# Shaping a Helical Minibinder for the AP-2 Sigma Subunit

A protein surface that mixes exposed hydrophobic side chains with acidic and basic groups poses a problem of balance: a binder must cover the nonpolar parts without stranding charges away from water. The site considered here, on AP-2 complex subunit sigma, was such a surface, and the binder was a 65-residue protein that met it with two helices. Nothing was measured; all structures and outcomes were computed predictions.

Target sequence: MIRFILIQNRAGKTRLAKWYMQFDDDEKQKLIEEVHAVVTVRDAKHTNFVEFRNFKIIYRRYAGLYFCICVDVNDNNLAYLEAIHNFVEVLNEYFHNVCELDLVFNFYKVYTVVDEMFLAGEIRETSQTKVLKQLLMLQSLE

Starting binder sequence: NKKEYLRLKKAVKREARAQIKILRKLAEASGGSEEIKKKVDTKVEQITDAADEIVDALKEYFDSQ

The two are predicted to dock like this:
């Protein structure tokens, strides 16, 4: 089960936060800071997952951003790594080589992609094409 | 008016994105050293935040008209 999803820049500024567990605001801020500290010290030789409290963080670096998914320790790492890859690929296709600016100026659309791909803490949609079609349909209604 | 706000917001986005694209290409041309990548990442963060601040200021101005 996914507990939360975070996208952070190298400085630790949050560009997206999705919470699937109930946390108060103080705990949310603590989690954000701890995840940043844990993932930014790792280099390319480290695995893309790390123990985090009673959970684990599955993460990847793209375009100076850290895409992080907090999941239960017994969950399949490869499934979530593929989910991050699919998510980034949808963003790349839609934004034509996504960058941090795109997340800031189009945060609503980025949250829509998250909600299409992840529902109630589970991977929902794995087809990049289906997610992209939904996003393009919503764009046409603007 | 709202039309002018949207036009200026779009222009700010376009110019910021163009600067970011140049910086990313310069990092690639440098052989992608980790030091240069970090400096480019920092500059992209600064450009992104500056663009966001400009758009916020524009919104406040046009909301006050």
């Amino acid at each position: 089960m996914i507990r939360f999803i975070l996208i952070q820049n190298r400085a630790g500024k949050t560009r997206l936060a999705k919470w699937y567990m109930q946390f108060d605001d103080d705990e949310k801020q603590k989690l954000i800071e701890e995840v940043h500290a844990v993932v930014t010290v790792r280099d390319a030789k480290h695995t893309n997952f790390v123990e985090f409290r009673n959970f684990k963080i599955i993460y990847r670096r793209y375009a100076g951003l850290y895409f992080c998914i907090c999941v239960d320790v017994n969950d399949n790492n490869l499934a979530y790594l593929e989910a991050i890859h699919n998510f980034v690929e949808v963003l790349n296709e839609y934004f034509h080589n996504v960058c941090e600016l795109d997340l800031v100026f189009n945060f609503y659309k980025v949250y829509t992609v998250v909600d299409e791909m992840f529902l109630a803490g589970e991977i929902r949609e794995t087809s990049q094409t289906k997610v992209l079609k939904q996003l393009l349909m919503l764009q046409s209604l603007e | 008016n709202k039309k002018e706000y949207l036009r200026l917001k779009k222009a700010v986005k376009r110019e910021a994105r163009a600067q970011i694209k140049i910086l990313r290409k310069l990092a690639e041309a440098s052989g992608g050293s980790e030091e240069i990548k970090k400096k480019v990442d920092t500059k992209v963060e600064q450009i992104t935040d500056a663009a966001d601040e400009i758009v916020d200021a524009l919104k406040e101005y046009f909301d006050s008209q």

The starting binder served as the first working design, the best so far, against which a new variant was compared. All substitutions were in the binder.

## Design 1: R24W and E45N

Binder R24, on helix 1, hydrogen-bonded to target N97 and V98. Binder E45, on helix 2, touched target N9, bonded to the R10 backbone and lay near the like-charged E100. Together, R24W and E45N were predicted to weaken affinity greatly, and neither was kept.

No reliable binding pose emerged. Lost hydrogen bonds or the bulk of tryptophan may have been responsible, but the two substitutions could not be separated.

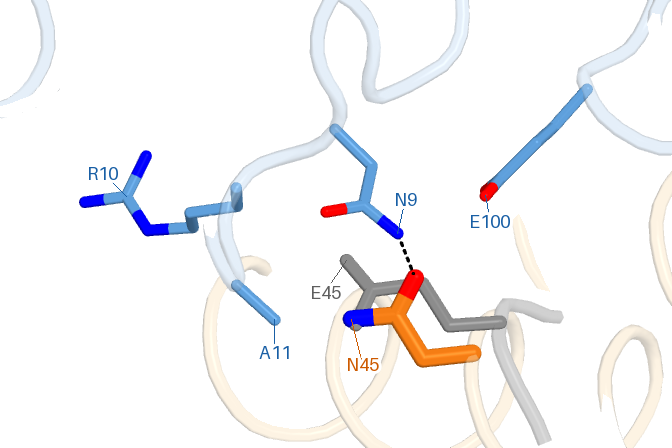
E45N is shown with the old side chain in gray, the new one in orange, and target N9, R10, A11 and E100 in blue. Each close-up shows one of several predicted models, with close polar atoms joined by dashes; the text goes by what most predictions agree on, which may be fewer bonds.

## Design 2: K13E and D52E

Binder K13, on helix 1, rested against target F105, and binder D52, on helix 2, against target V104. With both changed to glutamate, predicted binding was far better, and this became the working design.

E13 still touched target F105 and added a hydrogen bond to N106, despite lying near the acidic D102. E52 retained target V104 and formed salt bridges with target K13 and R15. These gains plausibly outweighed the loss of binder R17's backbone hydrogen bonds, although neither substitution could be credited alone.

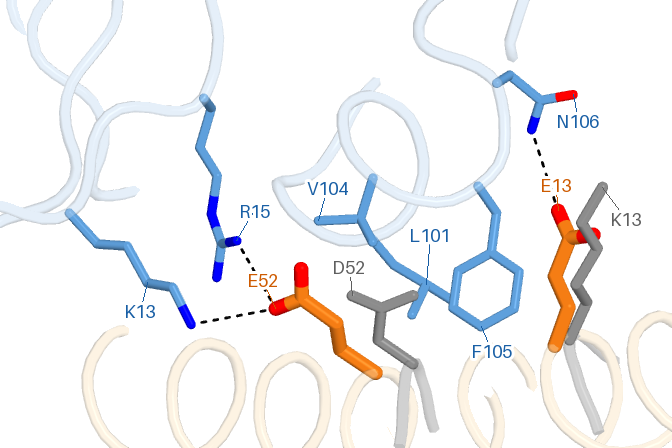
K13E and D52E are shown with target K13, R15, V104, F105 and N106.

## Design 3: K9W and V44R

Binder K9, on helix 1, lay against target F105, while binder V44, on helix 2, only grazed target E100. Substituting tryptophan and arginine brought a steep decline in computed affinity, so the pair was discarded.

W9 stayed on target F105, and R44 scarcely reached target A63 and G64. Binder I20 and R24 both lost target C99, suggesting that the larger side chains had shifted helix 1.

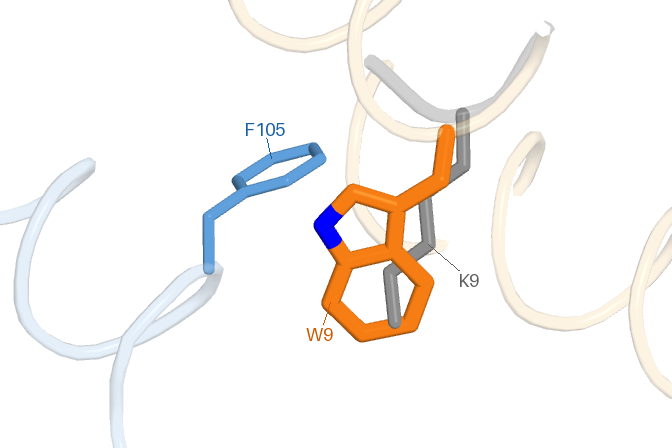
K9W is shown beside target F105.

## Design 4: E52V

Binder E52 paired with target K13 and R15 and touched V104. Placing valine here was expected to make little difference to binding, and the working design kept glutamate.

V52 formed no salt bridges and merely brushed target V104 and F105. Either those bridges mattered little, or new contacts, including a salt bridge from binder D41 to target R61, compensated.

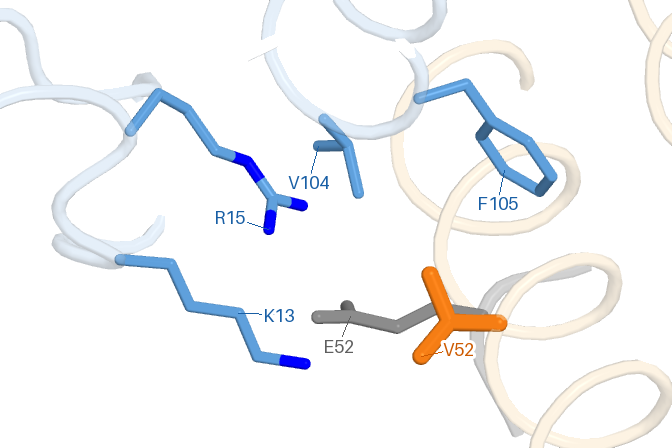
E52V is shown with target K13, R15, V104 and F105.

## Design 5: I20K and E45H

Binder I20, on helix 1, sat against target C99 and L101, and binder E45 hydrogen-bonded to target N9 and the A11 backbone. Lysine and histidine at these positions sharply weakened predicted affinity and were dropped.

The binder could not be placed with confidence. Burying a lysine charge among nonpolar groups is usually costly, though the histidine ring may also have fitted poorly.

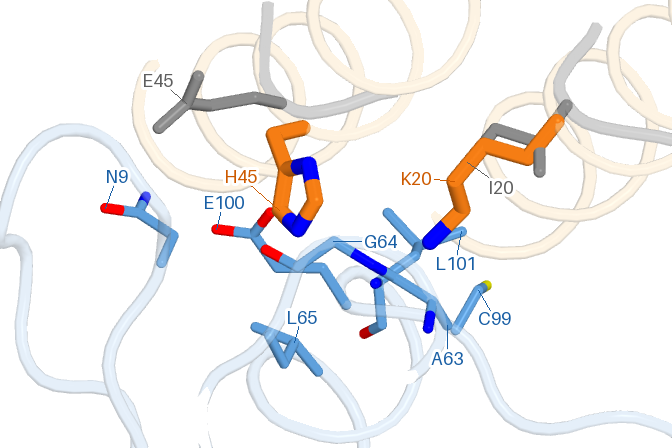
I20K and E45H are laid onto the earlier design's pose, with target N9, C99, E100 and L101.

## Design 6: E13D

Binder E13 touched target F105 and hydrogen-bonded to N106. When it was shortened by one methylene to aspartate, binding was predicted to be far poorer, so E13 stayed.

D13 kept target F105 but lost the bond to N106, and binder I20 left target C99. Since the charge was unchanged, the reach of glutamate appeared to matter.

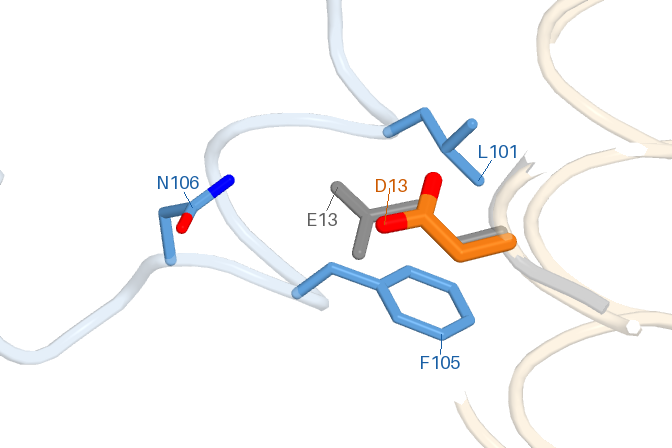
E13D is shown with target L101, F105 and N106.

## Design 7: V12F and A16I

On binder helix 1, V12 lightly touched target F105, and A16 sat against target L101. Enlarging both put modelled affinity far below that of the working design, which was retained.

There was no dependable pose to inspect. An alanine at a close contact often leaves little spare room, so crowding was plausible, though either substitution could have caused it.

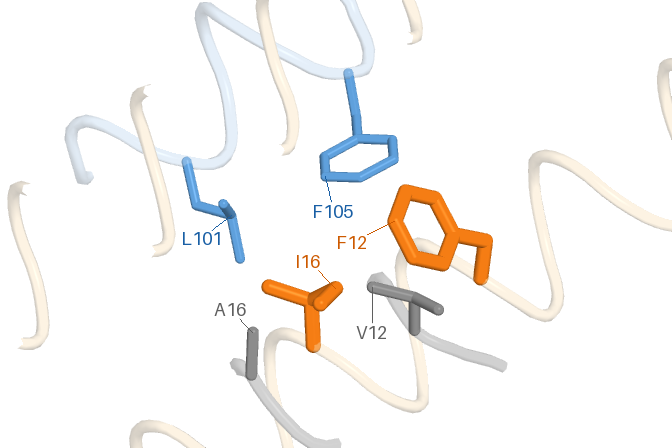
V12F and A16I are shown with target L101 and F105.

## Design 8: D41E

Binder D41, on helix 2, lay against target G64. Lengthening it to glutamate was expected to leave binding about the same, and D41 was kept.

E41 touched target A63 and G64 and formed a salt bridge with R61. Exposed ion pairs compete with water, which may explain why the extra contact brought no clear benefit.

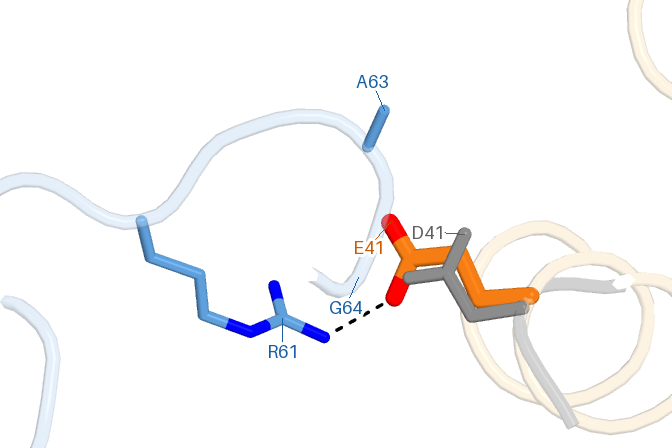
D41E is shown with target R61, A63 and G64.

## Design 9: K37E

Binder K37, on helix 2, had no consistent contact with the target. Reversing its charge improved predicted affinity, and K37E entered the working design.

E37 itself only grazed target R10. Elsewhere, binder K21 gained hydrogen bonds to the target backbone at H96 and N97, binder R24 traded the backbone of target N97 for that of A63, and binder R17 and I20 left target L101. An acid probably suited the neighborhood of target R10 and R61 better than lysine, though its direct contact explained little.

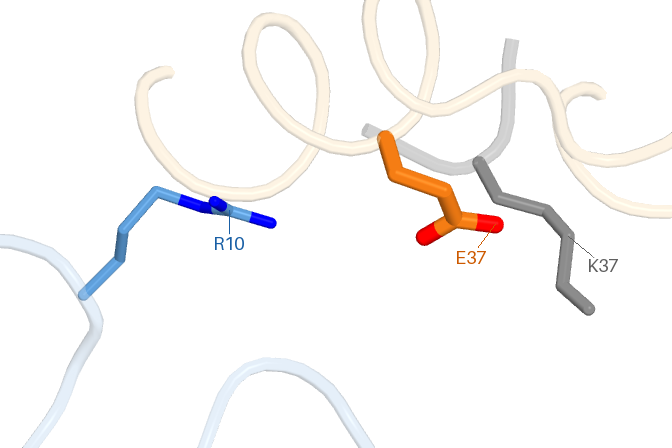
K37E is shown beside target R10.

## Design 10: R17K and I20F

On helix 1, binder R17 formed a salt bridge with target D102, and binder I20 touched target C99. With lysine and phenylalanine in their places, predicted binding was much poorer, and both were set aside.

No trustworthy pose resulted. Lysine preserves charge but lacks arginine's spread of hydrogen-bond donors, while phenylalanine needs more room than isoleucine. Either difference could have mattered.

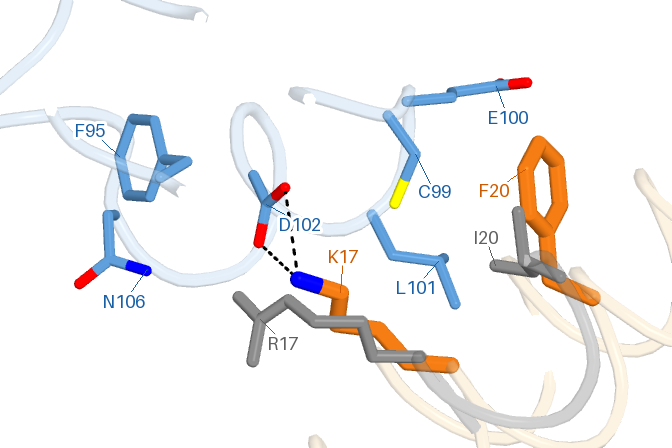
R17K and I20F are shown with target F95, C99, L101 and D102.

## Design 11: E13L and K21R

Binder E13 bonded to target N106 beside F105, and binder K21, further along helix 1, bonded to the backbone of target H96 and N97. The two substitutions produced a decline in computed affinity and were not carried forward.

L13 covered target L101 and F105 but could not hydrogen-bond to N106, while R21 kept only the bond to target H96. Added nonpolar contact apparently failed to repay the polar losses.

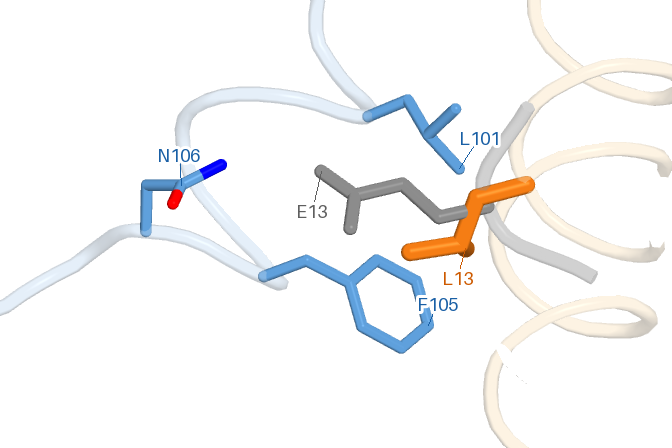
E13L is shown with target L101, F105 and N106.

## Design 12: A51L

Binder A51, on helix 2, pressed against target F105. Introducing leucine was expected to make binding much weaker, so alanine remained.

L51 still met target F105, but binder A16 lost target L101, and binder K21 and E45 lost hydrogen bonds to target N97 and N9, respectively. The larger side chain probably acted as a wedge, disturbing distant contacts.

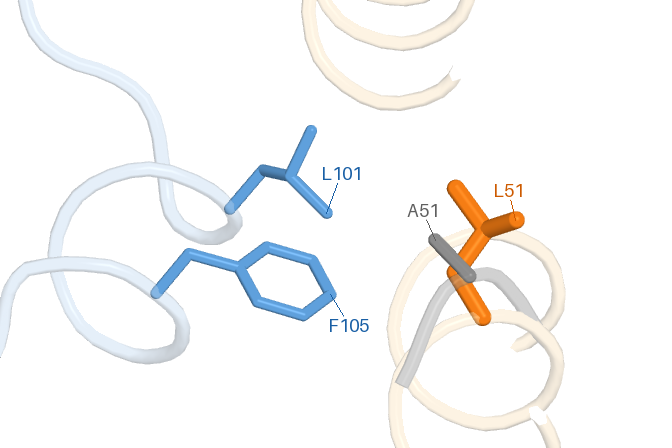
A51L is shown with target L101 and F105.

## Design 13: R24M

Binder R24 now lay against target A63 and bonded to its backbone. Methionine here improved predicted affinity and was adopted into the working design.

M24 settled against target C99, and binder R17 and I20 regained target L101, although binder E34 lost salt bridges to target R10 and R61. A flexible nonpolar chain seemed to seat helix 1 better on this hydrophobic patch.

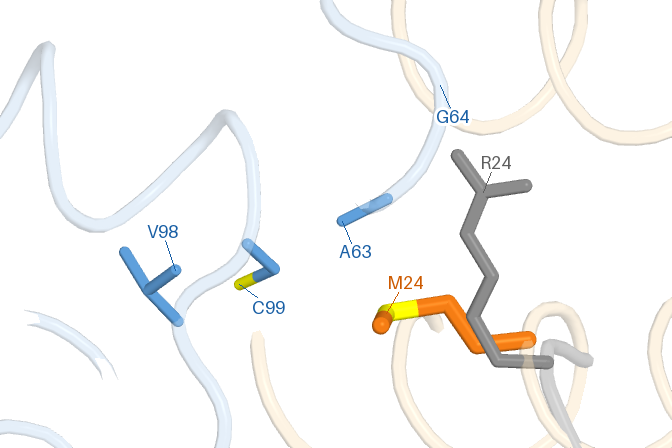
R24M is shown with target A63, G64, V98 and C99.

## Design 14: E45H and A51V

Binder E45 hydrogen-bonded to target N9, and binder A51 touched target F105. When they became histidine and valine, modelled binding was far poorer, and the working design stood.

H45 made contacts with target N9, R10, A11 and E100, and V51 with target L101 and F105. However, binder E13 lost its bond to target N106, and binder A16 and R17 left target L101. Extra bulk on helix 2 may have displaced helix 1, as suspected for A51L, though the cause could not be assigned to valine alone.

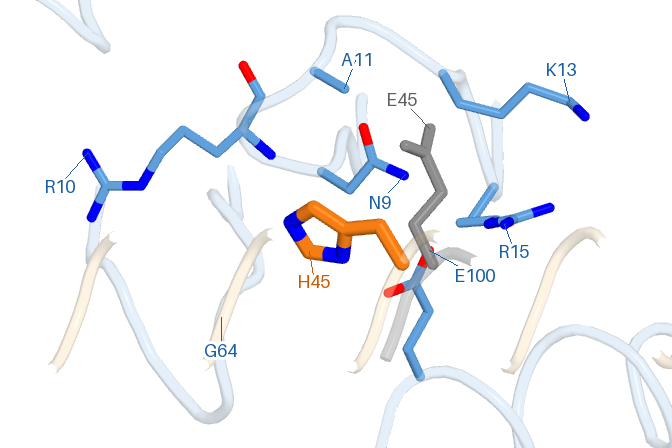
E45H is shown with target N9, R10, A11 and E100.

## Design 15: T48H

Binder T48, on helix 2, nestled among target E100, L101 and V104. Histidine caused a large drop in computed affinity and was rejected.

The complex had no convincing pose. The space that held threonine was most likely too tight for an imidazole ring.

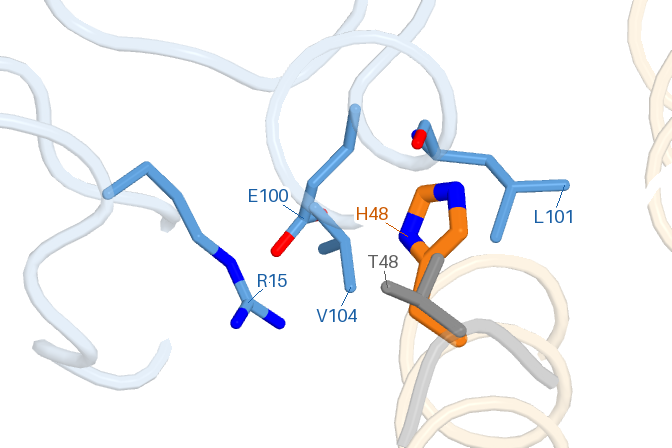
T48H is shown with target R15, E100, L101 and V104.

## Design 16: R17H and V55I

Binder R17 bonded to the backbone of target F95 and H96, lay across L101 and paired with D102. Binder V55, on helix 2, touched target F105. Adding R17H and V55I was predicted to make binding much weaker, and neither was kept.

H17 touched target L101 and hydrogen-bonded to D102, but lacked the salt bridge and backbone bonds. I55 stayed on target F105, while binder E13 lost target N106. Arginine's length and charge were probably missed, although isoleucine's bulk may have contributed.

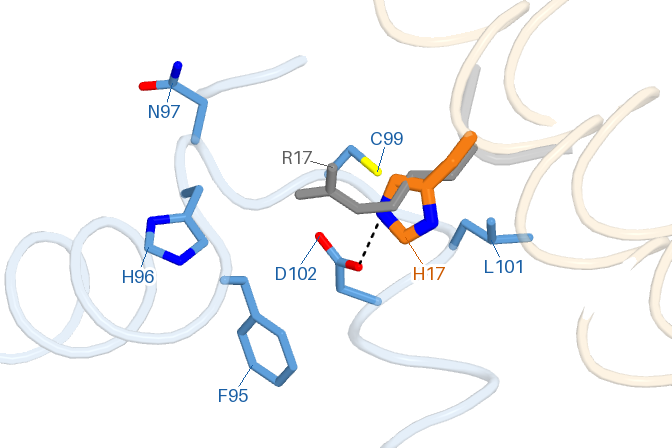
R17H is shown with target F95, H96, L101 and D102.

## Design 17: E45S

Binder E45 made a hydrogen bond to target N9. Serine left predicted affinity essentially as it was, and the working design kept glutamate.

S45 hydrogen-bonded to both target N9 and E100. A small hydroxyl group apparently served as well as a carboxylate here.

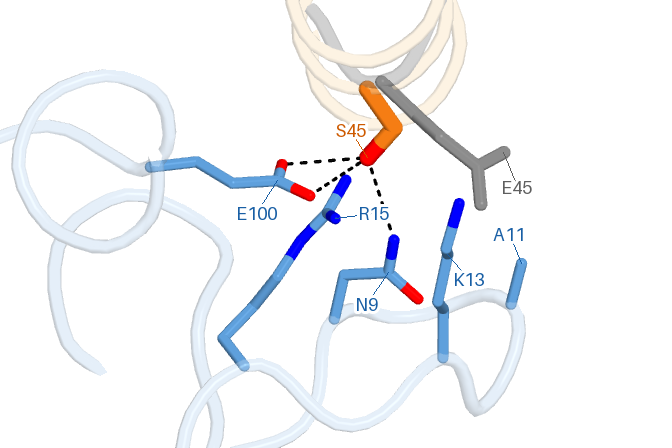
E45S is shown with target N9, A11, K13, R15 and E100.

## Design 18: E13R and V44M

Binder E13 touched target F105 and bonded to N106 near D102, while binder V44 just reached target E100. With arginine and methionine substituted, predicted binding was poorer, and the pair was not adopted.

R13 kept only target F105, and M44 made glancing contacts with target A63, G64 and E100. Binder I20 lost target L101, and binder M24 lost target C99. The missing N106 bond fitted the other variants at binder position 13, but V44M could also have played a part.

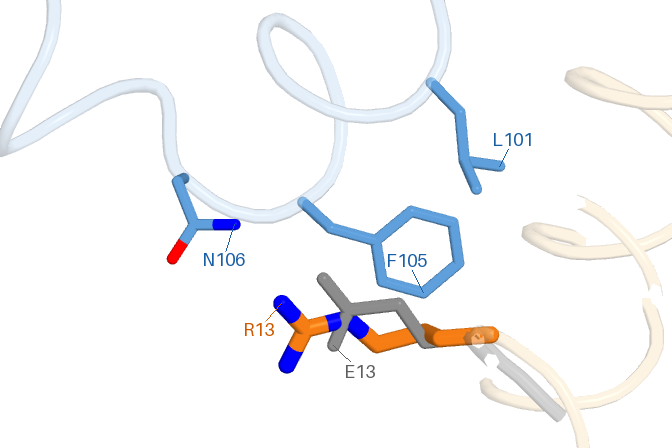
E13R is shown with target L101, F105 and N106.

## The resulting binder

Design 13 was the best overall. It carried K13E, R24M, K37E and D52E, had a confidently modelled interface, and was predicted to bind far better than the start. In this complex, binder E37 formed a salt bridge with target R61.

Final sequence: NKKEYLRLKKAVEREARAQIKILMKLAEASGGSEEIEKKVDTKVEQITDAAEEIVDALKEYFDSQ

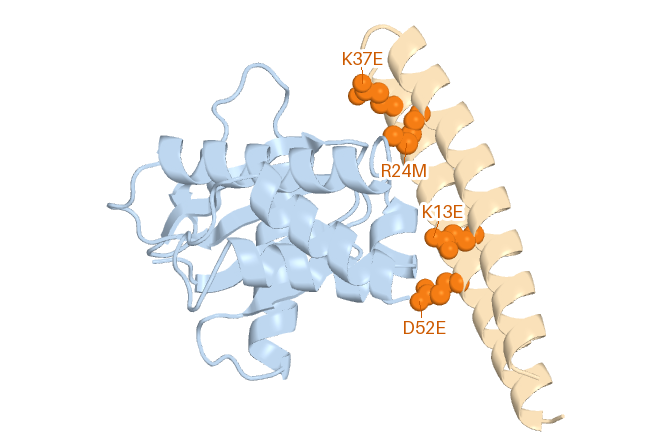
The whole final complex is shown with the target in pale blue, the binder in pale orange, and side chains that differ from the start as orange spheres.

## What this target wants from a binder

The predictions favored a close fit over target L101, V104 and F105, supplied by compact binder residues A16, T48, A51 and V55. Beside them, nonpolar binder I20 and M24 covered target C99.

Around this core, the predictions favored long polar side chains: glutamate at binder position 13 to reach target N106, arginine at 17 for target D102 and the nearby backbone, and lysine at 21 for the backbone of target H96 and N97. The latter two were changed only alongside other residues, so their roles were less certain. Acidic binder E37, D41 and D49 faced basic target R10, R61, K13 and R15. Binder positions 41, 45 and 52 allowed some latitude, accepting glutamate, serine and valine, respectively.

The clearest things to avoid were added bulk at binder positions 48 and 51 and a shorter acid at 13. Paired substitutions also cautioned against enlarging position 16 or putting a charge or ring at 20. Extra local contacts did not reliably raise predicted affinity, which seemed to depend on how well both helices sat together on the target.